The binder covers a patch of flavodoxin from Oscillospiraceae where a helical stretch presents leucine, tyrosine and methionine side chains, bordered by loops carrying small and charged residues. It is a minibinder of 63 residues, and it meets this surface with two helices and its N-terminal loop.

Target sequence: MSDILCVYYSRTGRTEKAMGEIARALDAELVKIEDGQDRSKLRGYLRSGMEAMSKKLCPIAPLQTERPLQDYRLVIIGTPAWAGRCASPVKSFLAQNAESLPLVSCVVTRSGADRCDDVLAHMATFLKRMRLTDVSLRPDDAGYEFWRDKFIQDTKNALGL

Starting binder: FSIDEISDEEVTDLLEEYKRFLNGNSPSDAEYEKIRQDVLRFFEEHGASEEKLEILERVLGSR

Structure prediction before any mutation:
Amino acid sequence: MSDILCVYYSRTGRTEKAMGEIARALDAELVKIEDGQDRSKLRGYLRSGMEAMSKKLCPIAPLQTERPLQDYRLVIIGTPAWAGRCASPVKSFLAQNAESLPLVSCVVTRSGADRCDDVLAHMATFLKRMRLTDVSLRPDDAGYEFWRDKFIQDTKNALGL
Amino acid sequence: FSIDEISDEEVTDLLEEYKRFLNGNSPSDAEYEKIRQDVLRFFEEHGASEEKLEILERVLGSR
Repeated sequence: MSDILCVYYSRTGRTEKAMGEIARALDAELVKIEDGQDRSKLRGYLRSGMEAMSKKLCPIAPLQTERPLQDYRLVIIGTPAWAGRCASPVKSFLAQNAESLPLVSCVVTRSGADRCDDVLAHMATFLKRMRLTDVSLRPDDAGYEFWRDKFIQDTKNALGL
Repeated sequence: FSIDEISDEEVTDLLEEYKRFLNGNSPSDAEYEKIRQDVLRFFEEHGASEEKLEILERVLGSR
């Protein structure tokens, strides 16, 4: 049974790839947030951006985790950046589980040069405690592996692993 | 999937709906520009022709 849970949403697979790599490196359980929406084409992409700016919470499927969220030592939450916010399914997860979350780390994936500090700040508004670690990753950037590995190592160090 | 598979009329209609939503949320000029750049990247990543990029600029290039 893993002490670390990785929970993520991924529209195009970029966040999924990054979170999979992190989960393997940390021997973590990996769980995807499902919302039943097809967001892959232009209409879906634009709708996703509009939802991210909205105050309404989108529905998500119940997460199937091996343990209750409060029983993990760390929950790492992965999200793409949508319109300067975290993905709408991630917002719903955070809002619904704020009272149960233990220590949290955050991973934002982005396609552009903007580091998306506003996304990390937005996620923080849902949290009771300071995040353990966070990172903004650009998968297409030459520096991607460096920042991914630094996040993994910083997280291990913080946990005494 | 390619942006060029979508008709000019549909691309225009979708972008105009999106622009109305963006402006209804009163974004700062900086926020609007970040979002416009995200859409531009999405078009470029999905094979948009110069014609489709011109539509994007026409619709989202000003508030």

The structures are computed, as is the direction of every change in binding, and none of this has been checked by measurement.

## L14F

Binder Leu14, on the first helix, rests against target Leu42 and Arg43. Enlarging it to phenylalanine is predicted to be harmful, and the starting design remains the running best. The mutant cannot be placed reliably on the target, so there are no new contacts to read, but a rigid ring may fit poorly in the leucine's space.

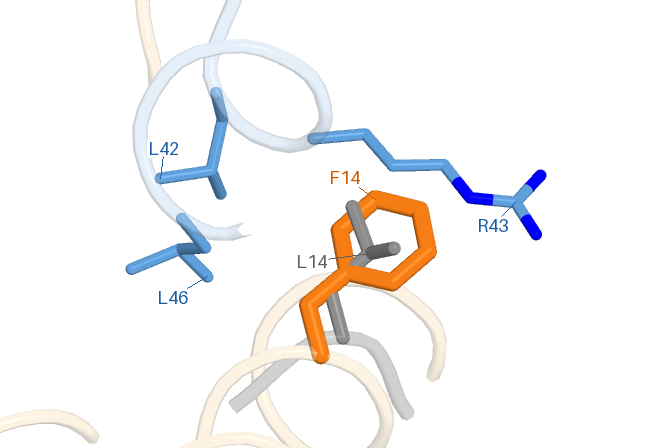
L14F beside target Leu42, Arg43 and Leu46, with the old side chain in gray, the new one in orange and the target residues in blue. Only one of the repeated predictions is pictured each time, with dashes for its possible hydrogen bonds; the description keeps to bonds found in a majority of the models.

## E45L

On the second helix, binder Glu45 only grazes target Ser111. Leucine here is predicted to be harmless, but it brings no gain and is not kept. It finds no lasting partner on the target, which suggests that extra hydrophobic surface has little to cover at this edge.

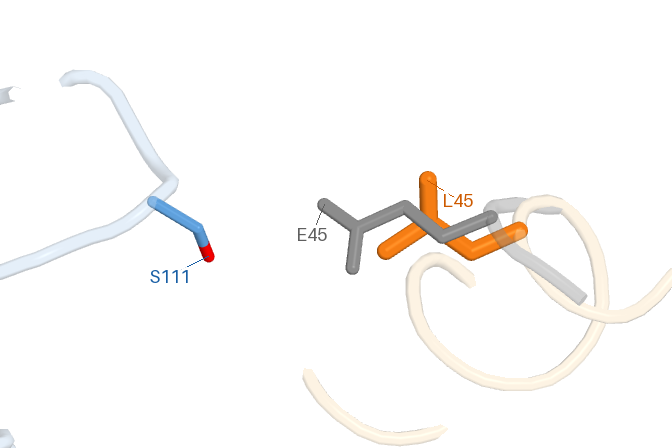
E45L, shown with target Ser111.

## E10Q

This mutation takes the charge off binder Glu10, a first-helix residue that forms a salt bridge with target Arg43. The prediction is that it is harmless, and the running best keeps its glutamate. Gln10 makes only light contact with the arginine. The bridge is probably worth little, as is common where water competes for both charges.

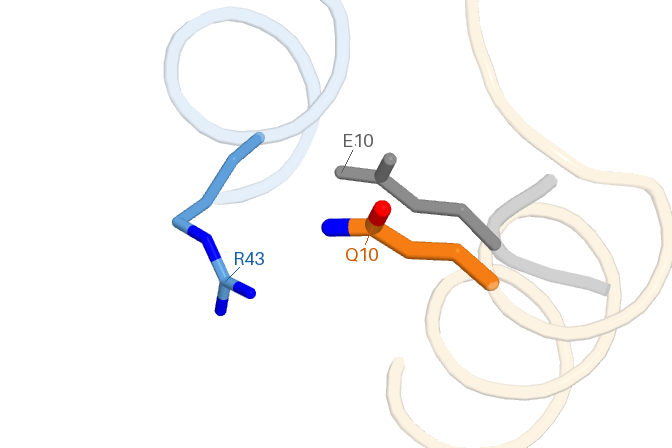
E10Q next to target Arg43.

## D38I

Binder Asp38, in the second helix, has a backbone hydrogen bond with target Tyr45. Isoleucine in its place is predicted to be very harmful, and the model settles on no dependable complex. A branched hydrocarbon may disturb the close polar approach that the small aspartate allows.

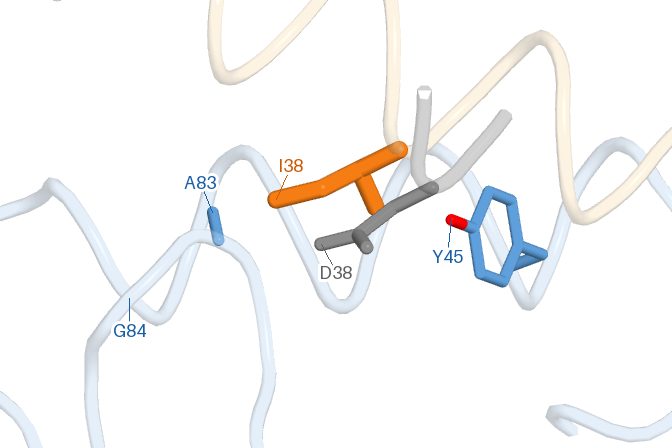
D38I among target Tyr45, Ala83 and Gly84.

## F42Y

The ring of binder Phe42, on the second helix, lies against target Leu42 and Tyr45. Adding a hydroxyl is predicted to be helpful, and this mutant becomes the running best. Tyr42 keeps both contacts and makes a hydrogen bond to the backbone of target Lys41. The likely benefit is a polar anchor gained without giving up any aromatic surface.

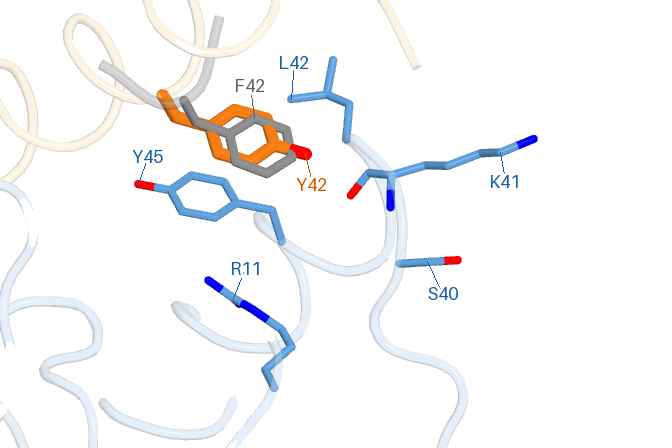
F42Y with target Arg11, Ser40, Lys41, Leu42 and Tyr45.

## L15P

Binder Leu15 sits in the first helix and just brushes target Leu46. With proline there, the predicted effect is severely harmful, and no trustworthy binding arrangement emerges. Proline lacks the amide hydrogen that a helix needs, so the damage probably lies in the binder's fold more than in the loss of one light contact.

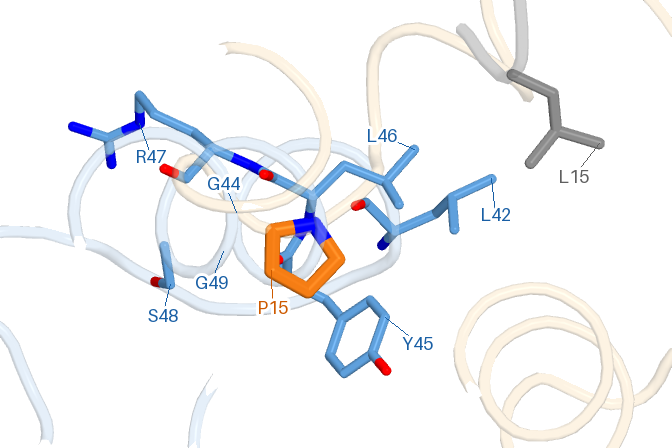
L15P overlaid on the running best's pose, with the target stretch around Leu42, Tyr45 and Leu46.

## I3V

In the N-terminal loop, binder Ile3 leans on target Leu42. Trimming it to valine is predicted to be harmless, though the change is not carried forward. Val3 no longer holds a consistent contact with the target, so this touch from the loop seems dispensable.

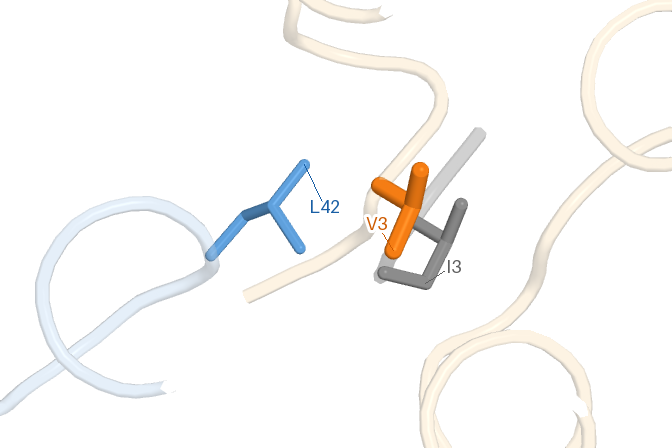
I3V near target Leu42.

## Y42R and F43Y

Two second-helix neighbours change together. Binder Tyr42 contacts target Leu42 and Tyr45 and bonds to the Lys41 backbone, while binder Phe43 also meets target Leu42. The pair is predicted to be very harmful, and the mutant's position on the target becomes uncertain. Both mutations bring more polarity around a hydrophobic target residue, a plausible cause, but their shares cannot be separated.

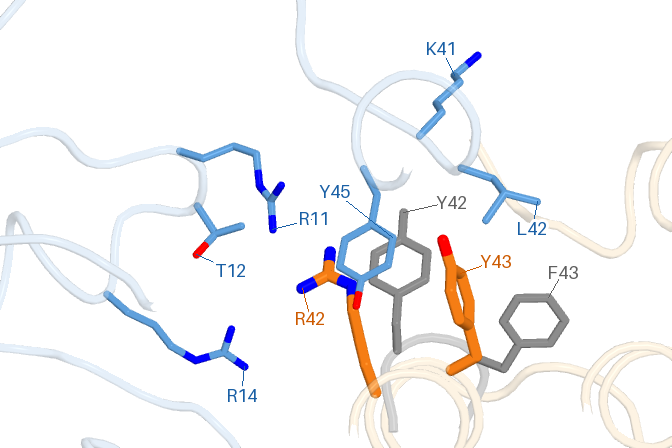
Y42R and F43Y superimposed on the running best's pose, with target residues including Lys41, Leu42 and Tyr45.

## V11L

Binder Val11, in the first helix, is at the limit of contact with target Leu42. The longer leucine is predicted to be harmful, so valine stays. Leu11 still only skims that residue. Elsewhere, binder Tyr42 gains a hydrogen bond to the backbone of target Leu42, but binder Phe43 loses its contact with that leucine and binder Tyr18 loses target Met53. The added bulk appears to shift how the helices sit.

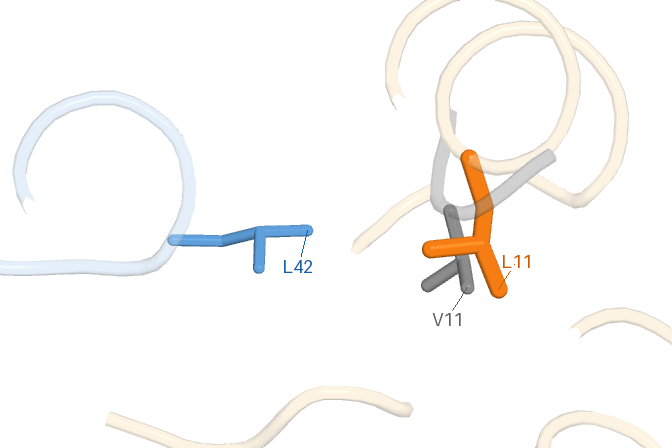
V11L alongside target Leu42.

## Y42V and E45Q

This mutant removes the ring of binder Tyr42, which engages target Lys41, Leu42 and Tyr45, and neutralizes binder Glu45, which in the running best forms a salt bridge with target Arg14. Together they are predicted to be strongly harmful, and no reliable complex results. Valine is short and a poor helix former, making it the natural suspect, though the lost charge could contribute too.

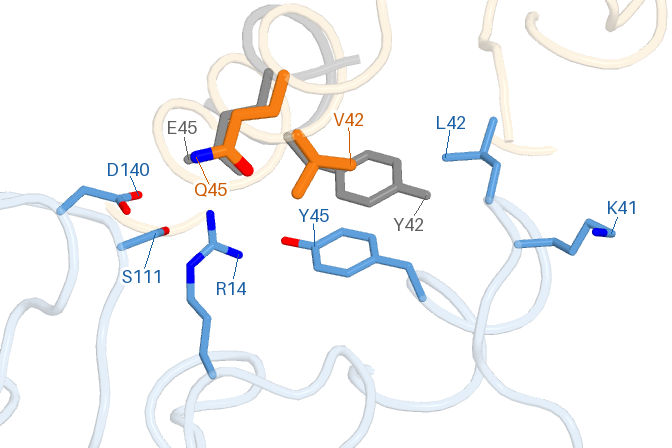
Y42V and E45Q with target Arg14, Lys41, Leu42, Tyr45, Ser111 and Asp140.

## I35Q

Binder Ile35, on the second helix, makes a hydrophobic contact with target Ala83. Glutamine is predicted to be helpful and joins Tyr42 in the running best. Gln35 keeps the contact, reaches target Met53 and forms a hydrogen bond to the Ala83 backbone. Its flexible stem and amide tip seem suited to a spot where hydrophobic surface meets an exposed loop backbone. The gain comes even though binder Arg41 loses its contact with target Ser111, and binder Glu45 its bridge to target Arg14.

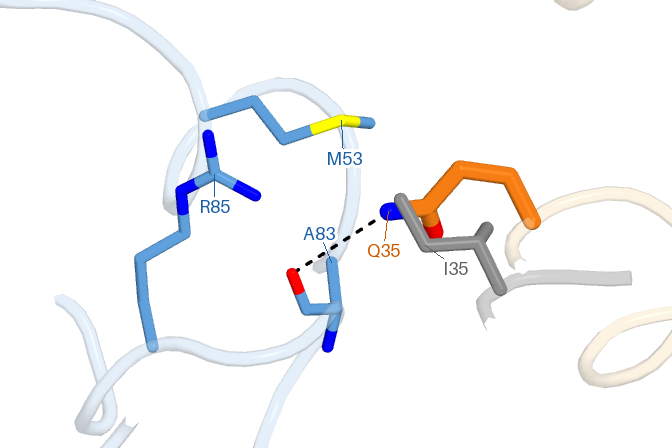
I35Q with target Met53, Ala83 and Arg85.

## F21L

Binder Phe21, in the first helix, spans target Met50 and Met53. Exchanging it for leucine is predicted to be very harmful. Leu21 reaches only Met50, and while binder Val39 picks up target Leu46, the salt bridge from binder Glu10 to target Arg43 disappears. Methionines associate well with aromatic faces, and leucine probably lacks the breadth to cover both.

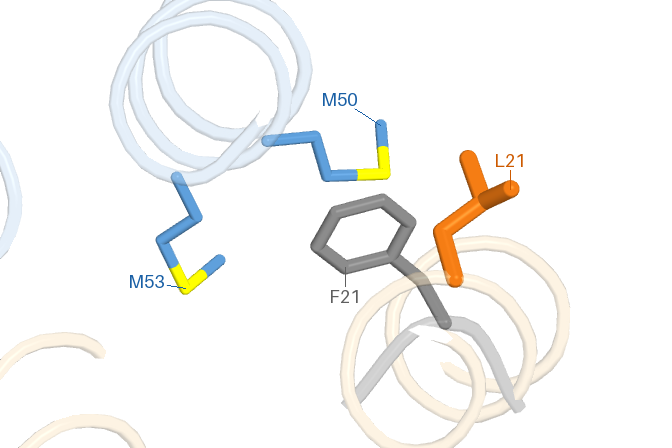
F21L facing target Met50 and Met53.

## L15W

Binder Leu15, with its slight touch on target Leu46, now becomes tryptophan. The mutation is predicted to be harmful by a wide margin, and the binder has no well-defined placement. Contacts offer no explanation, though the large indole may crowd the binder's own helices or the interface beside them.

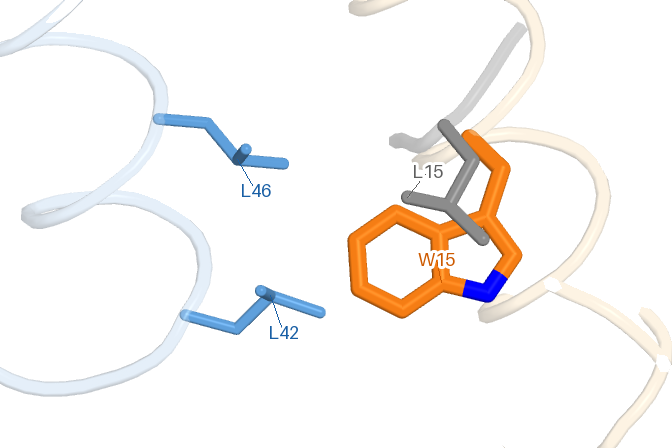
L15W set onto the running best's pose, with target Leu42 and Leu46.

## F21Y

Here a hydroxyl is added to binder Phe21, the ring that covers target Met50 and Met53. It is predicted to be harmful, and phenylalanine is retained. Tyr21 keeps both methionine contacts and even bonds to the Met50 backbone, so the contacts alone do not account for the loss. Perhaps stripping water from the hydroxyl costs more than the hydrogen bond returns.

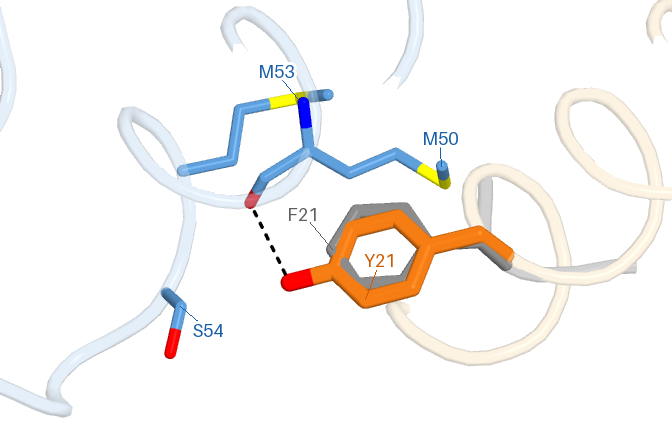
F21Y with target Met50, Met53 and Ser54.

## S26I

Binder Ser26 lies in the loop between the two helices and has no stable contact with the target. An isoleucine there is predicted to be helpful, and the running best takes it on. Ile26 settles against target Met53, probably extending the hydrophobic cover over that side chain. Binder Glu31 also gains a salt bridge with target Arg115, and binder Val39 a contact with target Leu46, so some of the benefit may be indirect.

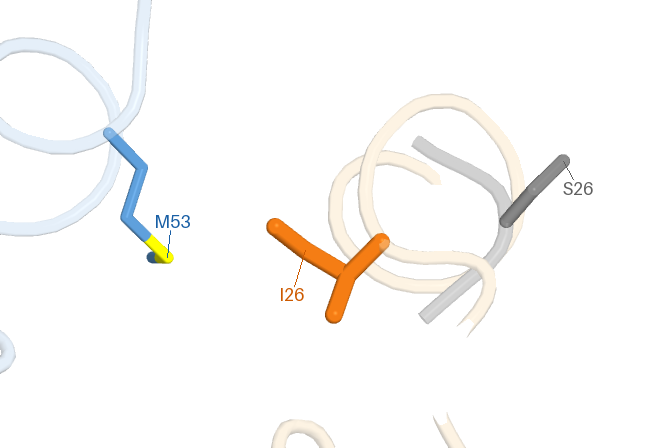
S26I beside target Met53.

## F1Q and I6E

Two hydrophobic residues in the binder's N-terminal loop turn polar: Phe1, which lies against target Lys41 and Leu42, and Ile6, which also meets target Leu42. The combination is predicted to be helpful, and both mutations are carried forward. Gln1 has no persistent target contact and Glu6 only just reaches target Lys41, so the contacts do not explain the gain. A negative charge near that lysine may help, or the loop may simply do better in solvent. Neither mutation can be credited alone.

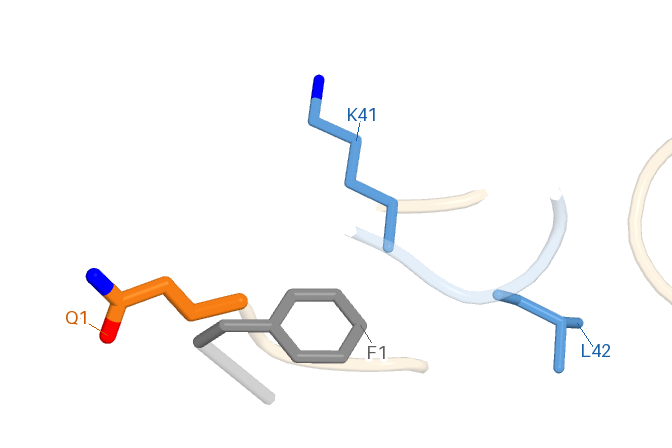
F1Q with target Lys41 and Leu42.

## F43D

Binder Phe43 sets its ring against target Leu42 from the second helix. The prediction for aspartate is very harmful, with no convincing bound arrangement. A short, charged side chain is a poor partner for leucine, and losing the ring may also weaken the binder's own core.

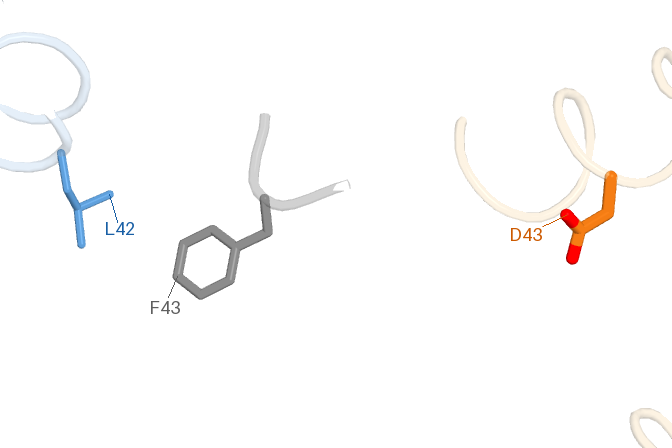
F43D overlaid on the running best's pose, next to target Leu42.

## R41Q

In the running best, binder Arg41 on the second helix makes only glancing contact with target Gly112 and Ala113. Glutamine is predicted to be harmless, and arginine stays. Gln41 forms a hydrogen bond to target Ser111, but at this presumably exposed edge it may merely replace a bond to water.

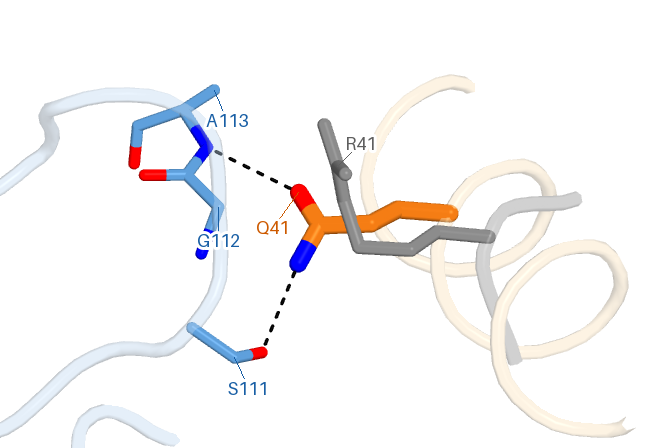
R41Q by target Ser111, Gly112 and Ala113.

## Y42M

Methionine replaces binder Tyr42, whose ring contacts target Leu42 and Tyr45 and which bonds to the Lys41 backbone. This is predicted to be harmful, leaving the running best unchanged. Met42 holds on to target Tyr45 alone, and a new hydrogen bond from binder Glu45 to target Ser111 evidently does not compensate. A flexible hydrophobic chain seems to supply only part of what the ring and hydroxyl provide.

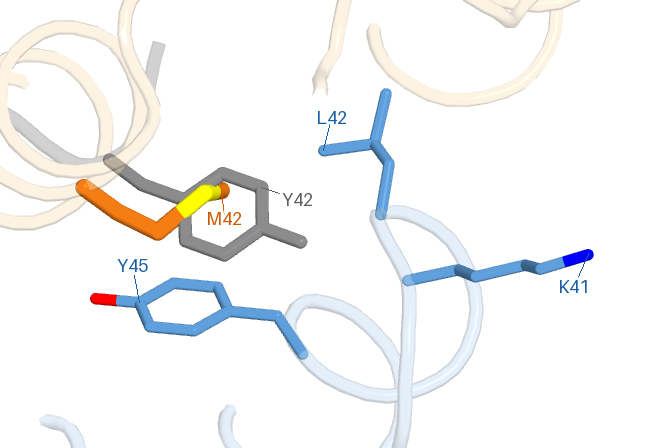
Y42M with target Lys41, Leu42 and Tyr45.

## The final design and what the target favors

The overall best design carries F1Q, I6E, S26I, I35Q and F42Y. It is predicted to be far better than the starting binder, and its interface is modelled with confidence.

Final binder: QSIDEESDEEVTDLLEEYKRFLNGNIPSDAEYEKQRQDVLRYFEEHGASEEKLEILERVLGSR

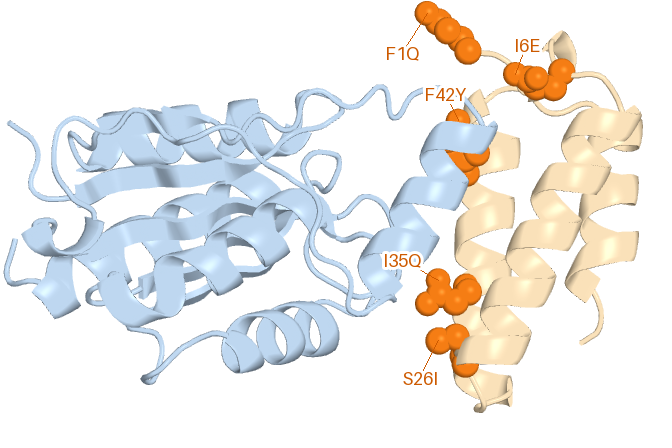
The whole final complex, with the target in pale blue, the binder in pale orange and the side chains that differ from the start as orange spheres.

The predictions favor closely fitted hydrophobic cover over two neighbouring parts of the target. Around target Leu42 and Tyr45, that means leucine at binder position 14, a small valine at 11 and aromatic rings at 42 and 43. Over target Leu46, Met50 and Met53, it means phenylalanine at binder position 21, preferred to both leucine and tyrosine, and isoleucine at 26. Binder Tyr18, Leu22 and Val39 complete this surface, though they are never varied.

Polar groups are favored where they reach the target's backbone while preserving the fit, as binder Tyr42 does at target Lys41 and binder Gln35 at target Ala83, although F21Y shows that such a bond is no guarantee. Binder Asp38, which bonds with target Tyr45 and in the final model pairs with target Arg115, is strongly preferred to isoleucine. Binder positions 3, 10, 41 and 45 tolerate the single mutations tried, and positions 1 and 6 do better as a polar pair.

The predictions argue against extra bulk at binder positions 11, 14 and 15, proline within the first helix, and removing the ring at 21, 42 or 43, whether for an aliphatic chain or a charge.